Sequence variants of a minibinder against SecB

The target was the protein-export protein SecB from Rickettsiales.

Target sequence: MSKKSDVNGSVLVNAQYIKDLSFENPKAPYSLLGSEKPEVDVSIDIGAHNIQEETYEVVLEIQVKSVVKEDVQYLIDLKYAGVFTLDKGMNNEEREKVIFIQCPTIIFPYARRVISDISRDGGYLPLYISPVDFMTLYNNNKNKNSNEQFN

Starting binder sequence: GPIYRPTHFLPIMDKDGRMKIFIPYRFADDDEEVDDEEEYERVKRKFKKKFGDFDDEIFKKNYKAFKKSLQ

Predicted complex (target, then binder):
């Protein structure tokens, strides 16, 4: 339906959605009363699997852990997905780039929005995850490793 | 408004073909004196705990590159 980035038409976005979402606020309301600043760790794990032909589900698995002095303040577990159809005839290298650069670039802003909304609804200062330059990340890591296959 | 700022941005592509990214944040006003070596080891331990083993040389290179980009 819509394109969110200038990906030159090499990928069609068929759908995007929250695949799984959990939020834990185990020490509220007392965790909301403190004046100490938290440390917030964000981990993102990106993968994909083939649905049919040239169509893939790309999933961003995002975990957020907010901690004050070793005490967990809140936890977010988000699986945000998009379904993409890639151009026919791509070799494995080209496909890998679309999956790890173009696809995450398209859906990551929406995942960021989910995170900021739920942290705010949890009673905390909203977490705005920084934009990610997936092109740079992919290229910096590709020199050392080759990807084998996608499921 | 300005609330959380990343201190590091640590990407790694592991052997199983998944891209893993770790972003530790501090509140913007926590710009205190932090020993760089201690912070590196802290972030490395967190990353290993979350994602498992990784190539130390690649990790250190990525850590330095993204720490520089946060200036």
């Amino acid at each position: 339906m819509s394109k969110k980035s200038d990906v030159n038409g090499s990928v069609l976005v068929n759908a995007q959605y929250i695949k799984d979402l959990s939020f834990e606020n185990p020490k509220a309301p007392y965790s909301l009363l403190g004046s100490e600043k938290p440390e917030v760790d964000v981990s993102i794990d990106i993968g994909a699997h083939n649905i049919q032909e040239e169509t893939y589900e790309v999933v961003l698995e995002i975990q957020v852990k907010s901690v004050v002095k070793e005490d967990v303040q809140y936890l977010i577990d988000l699986k945000y997905a998009g379904v993409f159809t890639l151009d026919k005839g791509m070799n494995n290298e080209e496909r890998e780039k679309v999956i790890f650069i173009q696809c995450p670039t398209i859906i990551f802003p929406y995942a960021r929005r989910v995170i900021s909304d739920i942290s705010r609804d949890g009673g905390y200062l909203p977490l705005y995850i920084s934009p990610v330059d997936f092109m740079t990340l992919y290229n910096n890591n590709k020199n050392k490793n080759s990807n084998e296959q996608f499921n | 408004g300005p609330i959380y700022r990343p201190t590091h941005f640590l990407p790694i592509m592991d052997k199983d073909g998944r891209m893993k990214i770790f972003i530790p944040y501090r509140f913007a006003d926590d710009d205190e004196e932090v020993d760089d070596e201690e912070e590196y080891e802290r972030v490395k331990r967190k990353f290993k705990k979350k994602f498992g083993d990784f190539d130390d040389e690649i990790f250190k290179k990525n850590y330095k590159a993204f720490k520089k980009s946060l200036q």

All structures and binding outcomes described here were computed, and none came from an assay.

In the first round, the binder mutations Lys46His+Phe51Met+Lys61Asp seemed to hurt predicted binding badly. Lys46 had formed salt bridges with target Glu39 and Asp41, Phe51 had rested against target Ser43, and Lys61 had no steady partner. The variant could not be placed reliably on the target. Histidine is mostly uncharged at neutral pH, so lost charge pairing was a plausible cause.

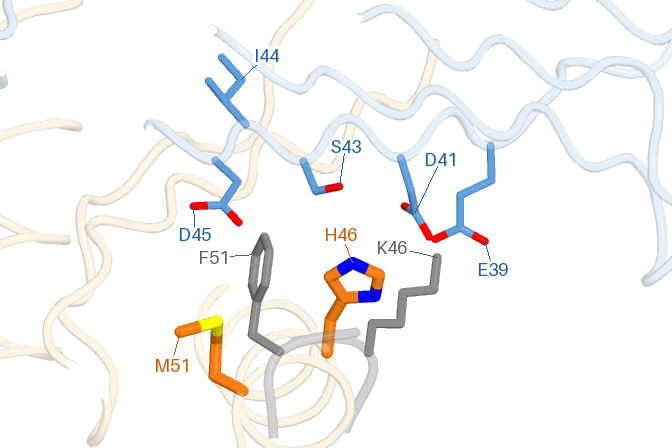
Lys46His and Phe51Met near target Glu39, Asp41 and Ser43, with old side chains gray, new ones orange and target residues blue. Throughout, dashed lines are the polar contacts of just the one model drawn; the description keeps to bonds found in a majority of the models.

With Ile3Pro+Phe9Leu+Pro11Ala present, the starting binder's hold was predicted to tighten greatly. In a binder loop, Ile3 had only grazed target Leu125, whereas Pro3 lay against target Leu125, Pro126 and Tyr128, a patch that may suit its compact nonpolar ring. Leu9 and Ala11 kept their predecessors' contact with target Leu137. No mutation could be credited alone, and all three were carried forward.

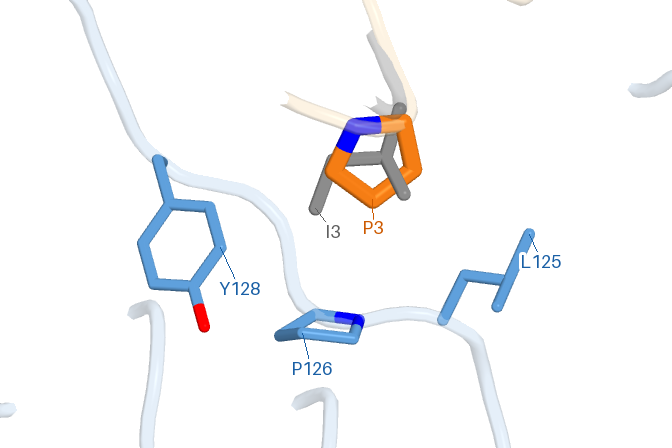
Ile3Pro beside target Leu125, Pro126 and Tyr128.

The prediction for Ile12Ala+Phe27Tyr+Ala28Asp was a large improvement, making this the best design so far. The mutated sites did not explain it: Ala12 still only brushed target Asn141, Tyr27 covered target Lys37, Pro38 and Leu125 as phenylalanine had, and position 28 had no steady partner. Contacts shifted elsewhere, with binder Tyr25 reaching target Ile129.

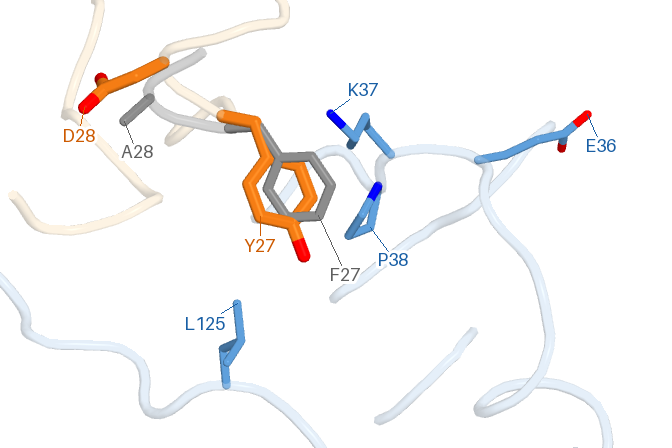
Phe27Tyr and Ala28Asp near target Lys37, Pro38 and Leu125.

The binder was next changed by Phe22His+Lys50Asn+Ile58Tyr, and severe impairment of predicted binding followed. On the binder's third strand, Phe22 had lain across target Asp41 and Ser43. From its helices, Lys50 had hydrogen-bonded to target Gln63 and Ile58 had met target Asn140 and Asn141. No dependable complex emerged to show which change mattered.

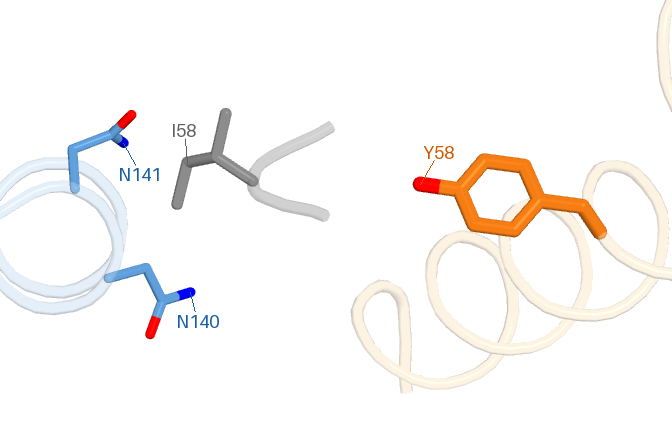
Ile58Tyr, overlaid on the earlier design's pose, near target Asn140 and Asn141.

If Ile58Glu+Lys61Glu+Asn62Ala were made, the prediction indicated, binding would be compromised. All three lay in the binder's second helix. Glu58 met target Lys144 in place of Asn140 and Asn141, while position 61 stayed against target Asn140. Ala62 lost the hydrogen bond to that residue and scarcely reached target Leu137, suggesting a looser fit between the helices.

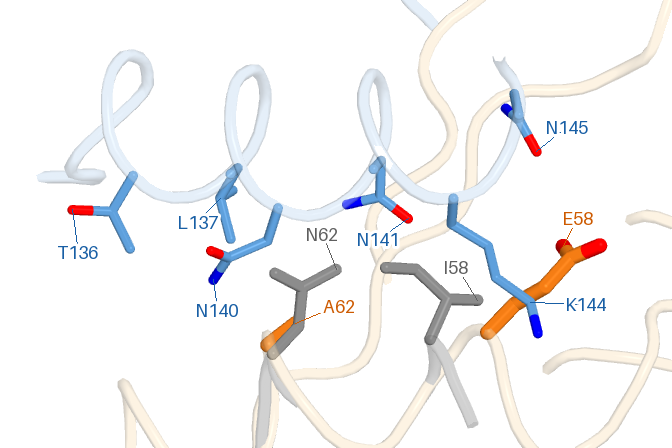
Ile58Glu and Asn62Ala near target Leu137, Asn140, Asn141 and Lys144.

Predicted binding after Ala11Leu+Gly17Asp+Lys46His was far worse than that of the best design so far. Leu11 added a contact with target Asn141, but Asp17 brought a negative charge close to target Glu96, and His46 lost the salt bridges to target Glu39 and Asp41. Both charge changes probably suited this acidic surface poorly.

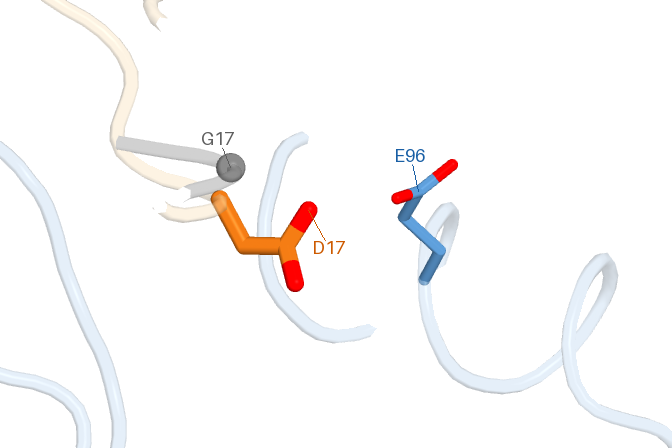
Gly17Asp beside target Glu96.

Met19Lys+Tyr25Leu+Lys46His seemed to do great harm to modelled binding, leaving no trustworthy placement. Met19 had nestled against target Ile46 and Leu137, and Tyr25 against target Val40, Val42, Leu127 and Ile129. A charge at one nonpolar site and a smaller side chain at the other may have compounded the loss of binder Lys46.

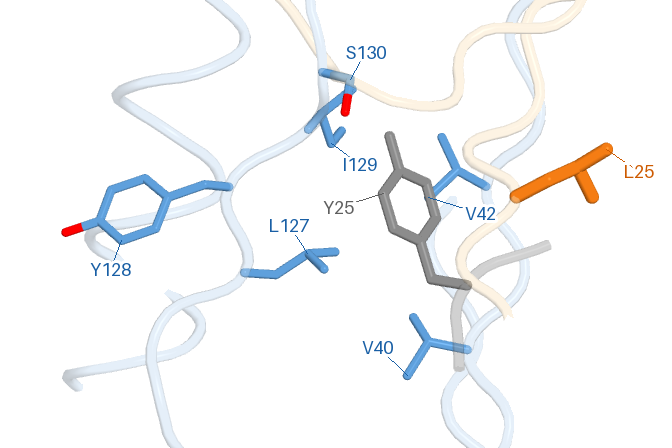
Tyr25Leu, overlaid on the earlier design's pose, near target Val40, Val42 and Leu127.

Provided Asp28Ala+Asp55Ser+Phe59Leu was present, the binder's hold was expected to tighten. This became the best design so far, with position 28 restored to alanine. None of the three sites touched the target steadily, before or after. Binder Pro3 regained target Pro126 and Tyr128, so the effect may have been indirect, perhaps helped by removing negative charge from a binder facing acidic residues.

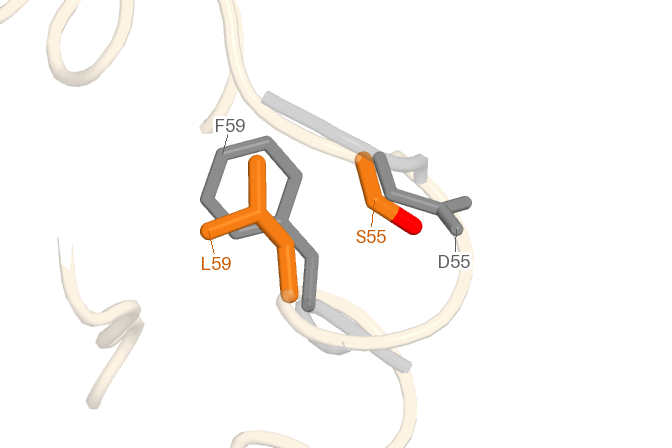
Asp55Ser and Phe59Leu, with no target residue near enough to draw.

Arg18Lys+Phe51Gln+Asn62Phe amounted to a large predicted setback. Arg18 had paired with both Asp45 and Glu61 of the target, whereas lysine, lacking arginine's broad charged group, held only Glu61. Gln51 made little of the former contact with target Ser43. Phe62 lay against the target helix but could not hydrogen-bond to its Asn140.

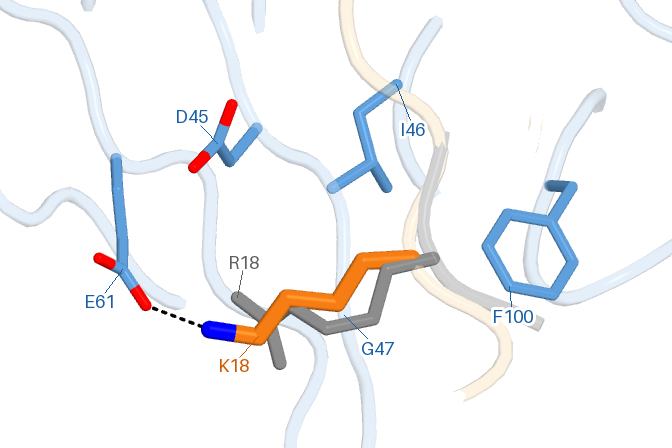
Arg18Lys near target Asp45 and Glu61.

The binder was then altered by Tyr25Arg+Lys46Asp+Lys50Glu, and computed binding fell sharply, with no credible bound arrangement. Judging from the earlier structure, Arg25 would put a charge among nonpolar target residues, Asp46 would face target Glu39 and Asp41, and Glu50 would replace the hydrogen-bond donor to target Gln63.

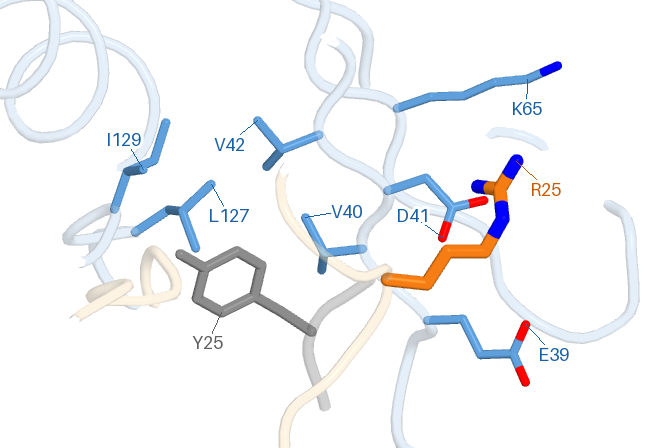
Tyr25Arg, overlaid on the earlier design's pose, near target Val40, Val42 and Leu127.

Were Pro6Asn+Leu9Val+Asp30Met made, binding would be expected to suffer. Asn6 gained a hydrogen bond to target Ser130, but in the binder's loops the shorter Val9 no longer reached target Leu137 and Met30 left target Lys37. Binder Pro3 also lost target Pro126 and Tyr128. The new bond apparently did not repay the lost packing.

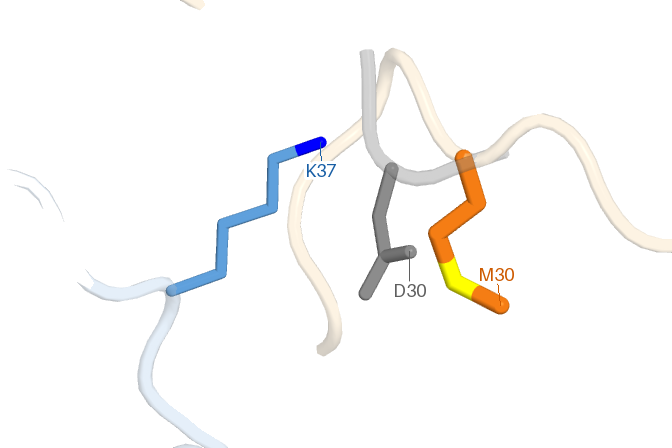
Asp30Met near target Lys37.

Computed binding after Phe22Trp+Arg26Lys+Asn62Tyr fell far below that of the best design so far. The local contacts did not explain this: Trp22 added a hydrogen bond to target Asp41, Lys26 kept the salt bridge to target Glu39, and Tyr62 traded a hydrogen bond to target Asn140 for bonds to the nearby backbone. Binder Tyr25 and Ile58 lost some packing, so the larger rings may have disturbed the overall fit.

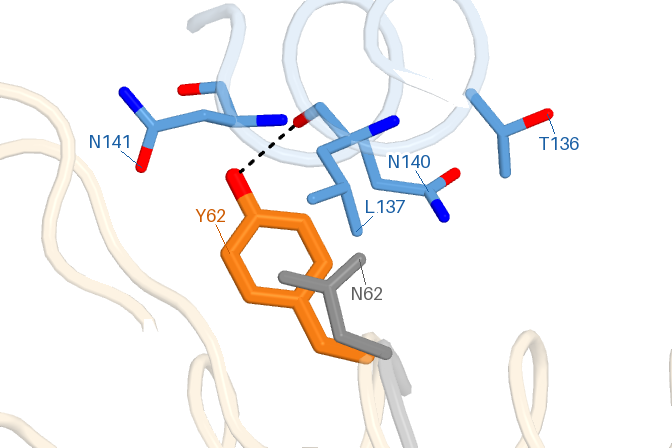
Asn62Tyr near target Leu137, Asn140 and Asn141.

Gly17Trp+Asp30Trp+Lys46Tyr appeared to hurt predicted binding. Where glycine had made little contact, Trp17 lay against target Ile99 and Phe100 and hydrogen-bonded to target Glu96. Trp30 exchanged target Lys37 for a hydrogen bond to target Glu39. Tyr46, however, had no steady partner, and losing the lysine's salt bridges may have outweighed these additions.

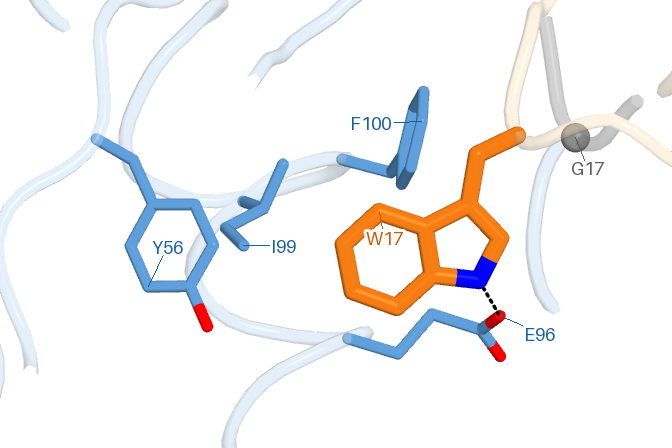
Gly17Trp near target Glu96, Ile99 and Phe100.

With Pro24Arg+Glu33Asp+Ser69Leu present, the binder's hold was predicted to stay about the same, and the mutations were not kept. Arg24 formed salt bridges with target Glu39 and Asp41, which proline could not, but binder Arg42 and Lys46 lost theirs to Glu39. The new charge seemingly competed for partners already engaged. Positions 33 and 69 still made no steady contact.

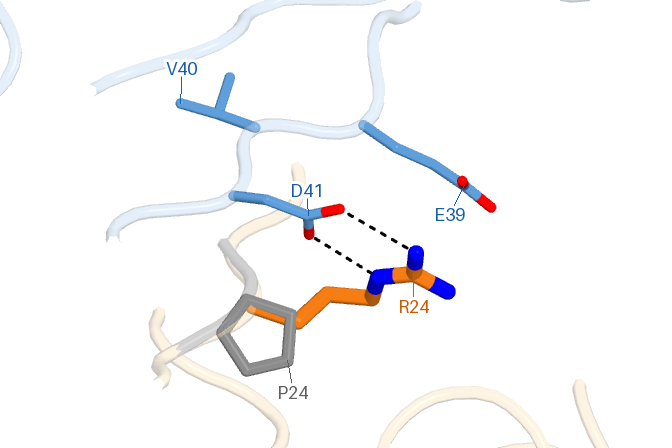
Pro24Arg beside target Glu39, Val40 and Asp41.

The predicted result of Lys20Asp+Ile21Lys+Phe22Pro was a major setback, and the binder's position became uncertain. Lys20 had paired with target Asp45, which aspartate would probably repel. Ile21 had sat among target Ile44, Phe134 and Leu137, an unlikely home for lysine. Proline, lacking a backbone NH, may also have distorted the binder's third strand while removing the ring that covered target Asp41 and Ser43.

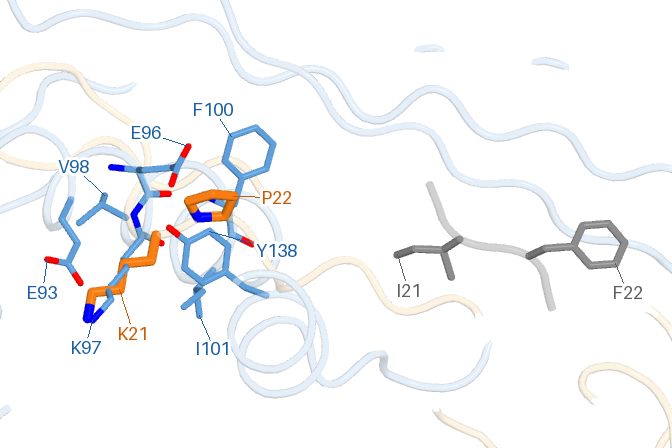
Ile21Lys and Phe22Pro, overlaid on the earlier design's pose, with target Glu96, Phe100 and Tyr138 among the residues drawn.

Changing the binder by Phe22Leu+Tyr25Phe+Tyr27Val greatly impaired modelled binding and gave no convincing complex. Positions 22 and 27 lost the rings that had lain against target Asp41 and Ser43 and against target Lys37, Pro38 and Leu125, respectively. Phe25 lacked the hydroxyl that had bonded to the backbone of target Ser130. Any of these losses could have contributed.

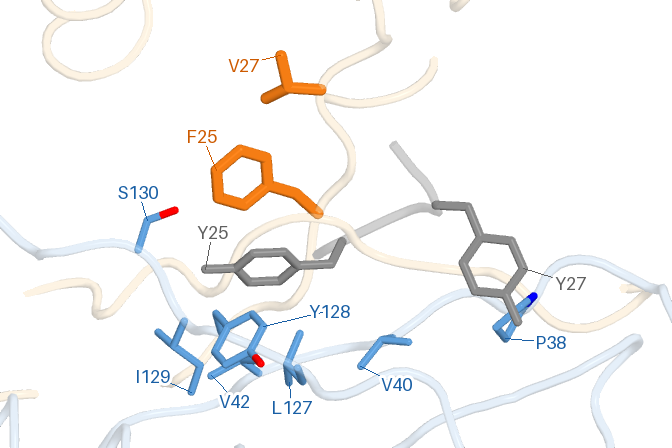
Tyr25Phe and Tyr27Val, overlaid on the earlier design's pose, near target Pro38, Val40, Leu127 and Ser130.

The best design overall came from the eighth round and carried Ile3Pro+Phe9Leu+Pro11Ala+Ile12Ala+Phe27Tyr+Asp55Ser+Phe59Leu. It was predicted to bind far better than the start, with a confidently modelled interface.

Final binder sequence: GPPYRPTHLLAAMDKDGRMKIFIPYRYADDDEEVDDEEEYERVKRKFKKKFGDFSDEILKKNYKAFKKSLQ

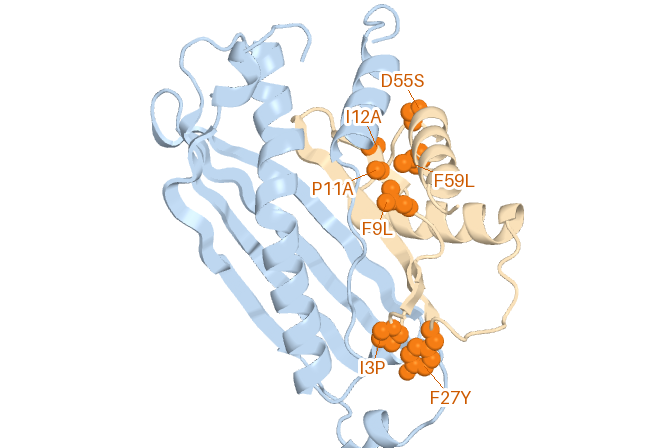
The final complex, with the target pale blue, the binder pale orange and side chains that differ from the start as orange spheres.

The predictions favored a binder whose third strand paired, through the backbone at positions 19, 21, 23 and 25, with target Ile46, Ile44, Val42 and Val40. Because mutations came in groups, the side-chain preferences remained inferences. On that strand they were nonpolar residues at 19 and 21, phenylalanine at 22, tyrosine at 25 and an aromatic ring at 27. Binder Arg18, Lys20 and Lys46 supplied positive charge for the target's acidic residues, and every variant lacking Lys46 fared worse. At the edges, the favored design set Pro3 and Tyr4 against the target loop around Leu125, Leu9 and Ala11 against target Leu137, and Ile58 and Asn62 against target Asn140.

The predictions argued against acidic residues at binder positions 17, 20 and 46, charges at 19, 21 and 25, proline at 22 and bulky rings at 62. Variants that added contacts while giving up established salt bridges or packing generally did not come out ahead.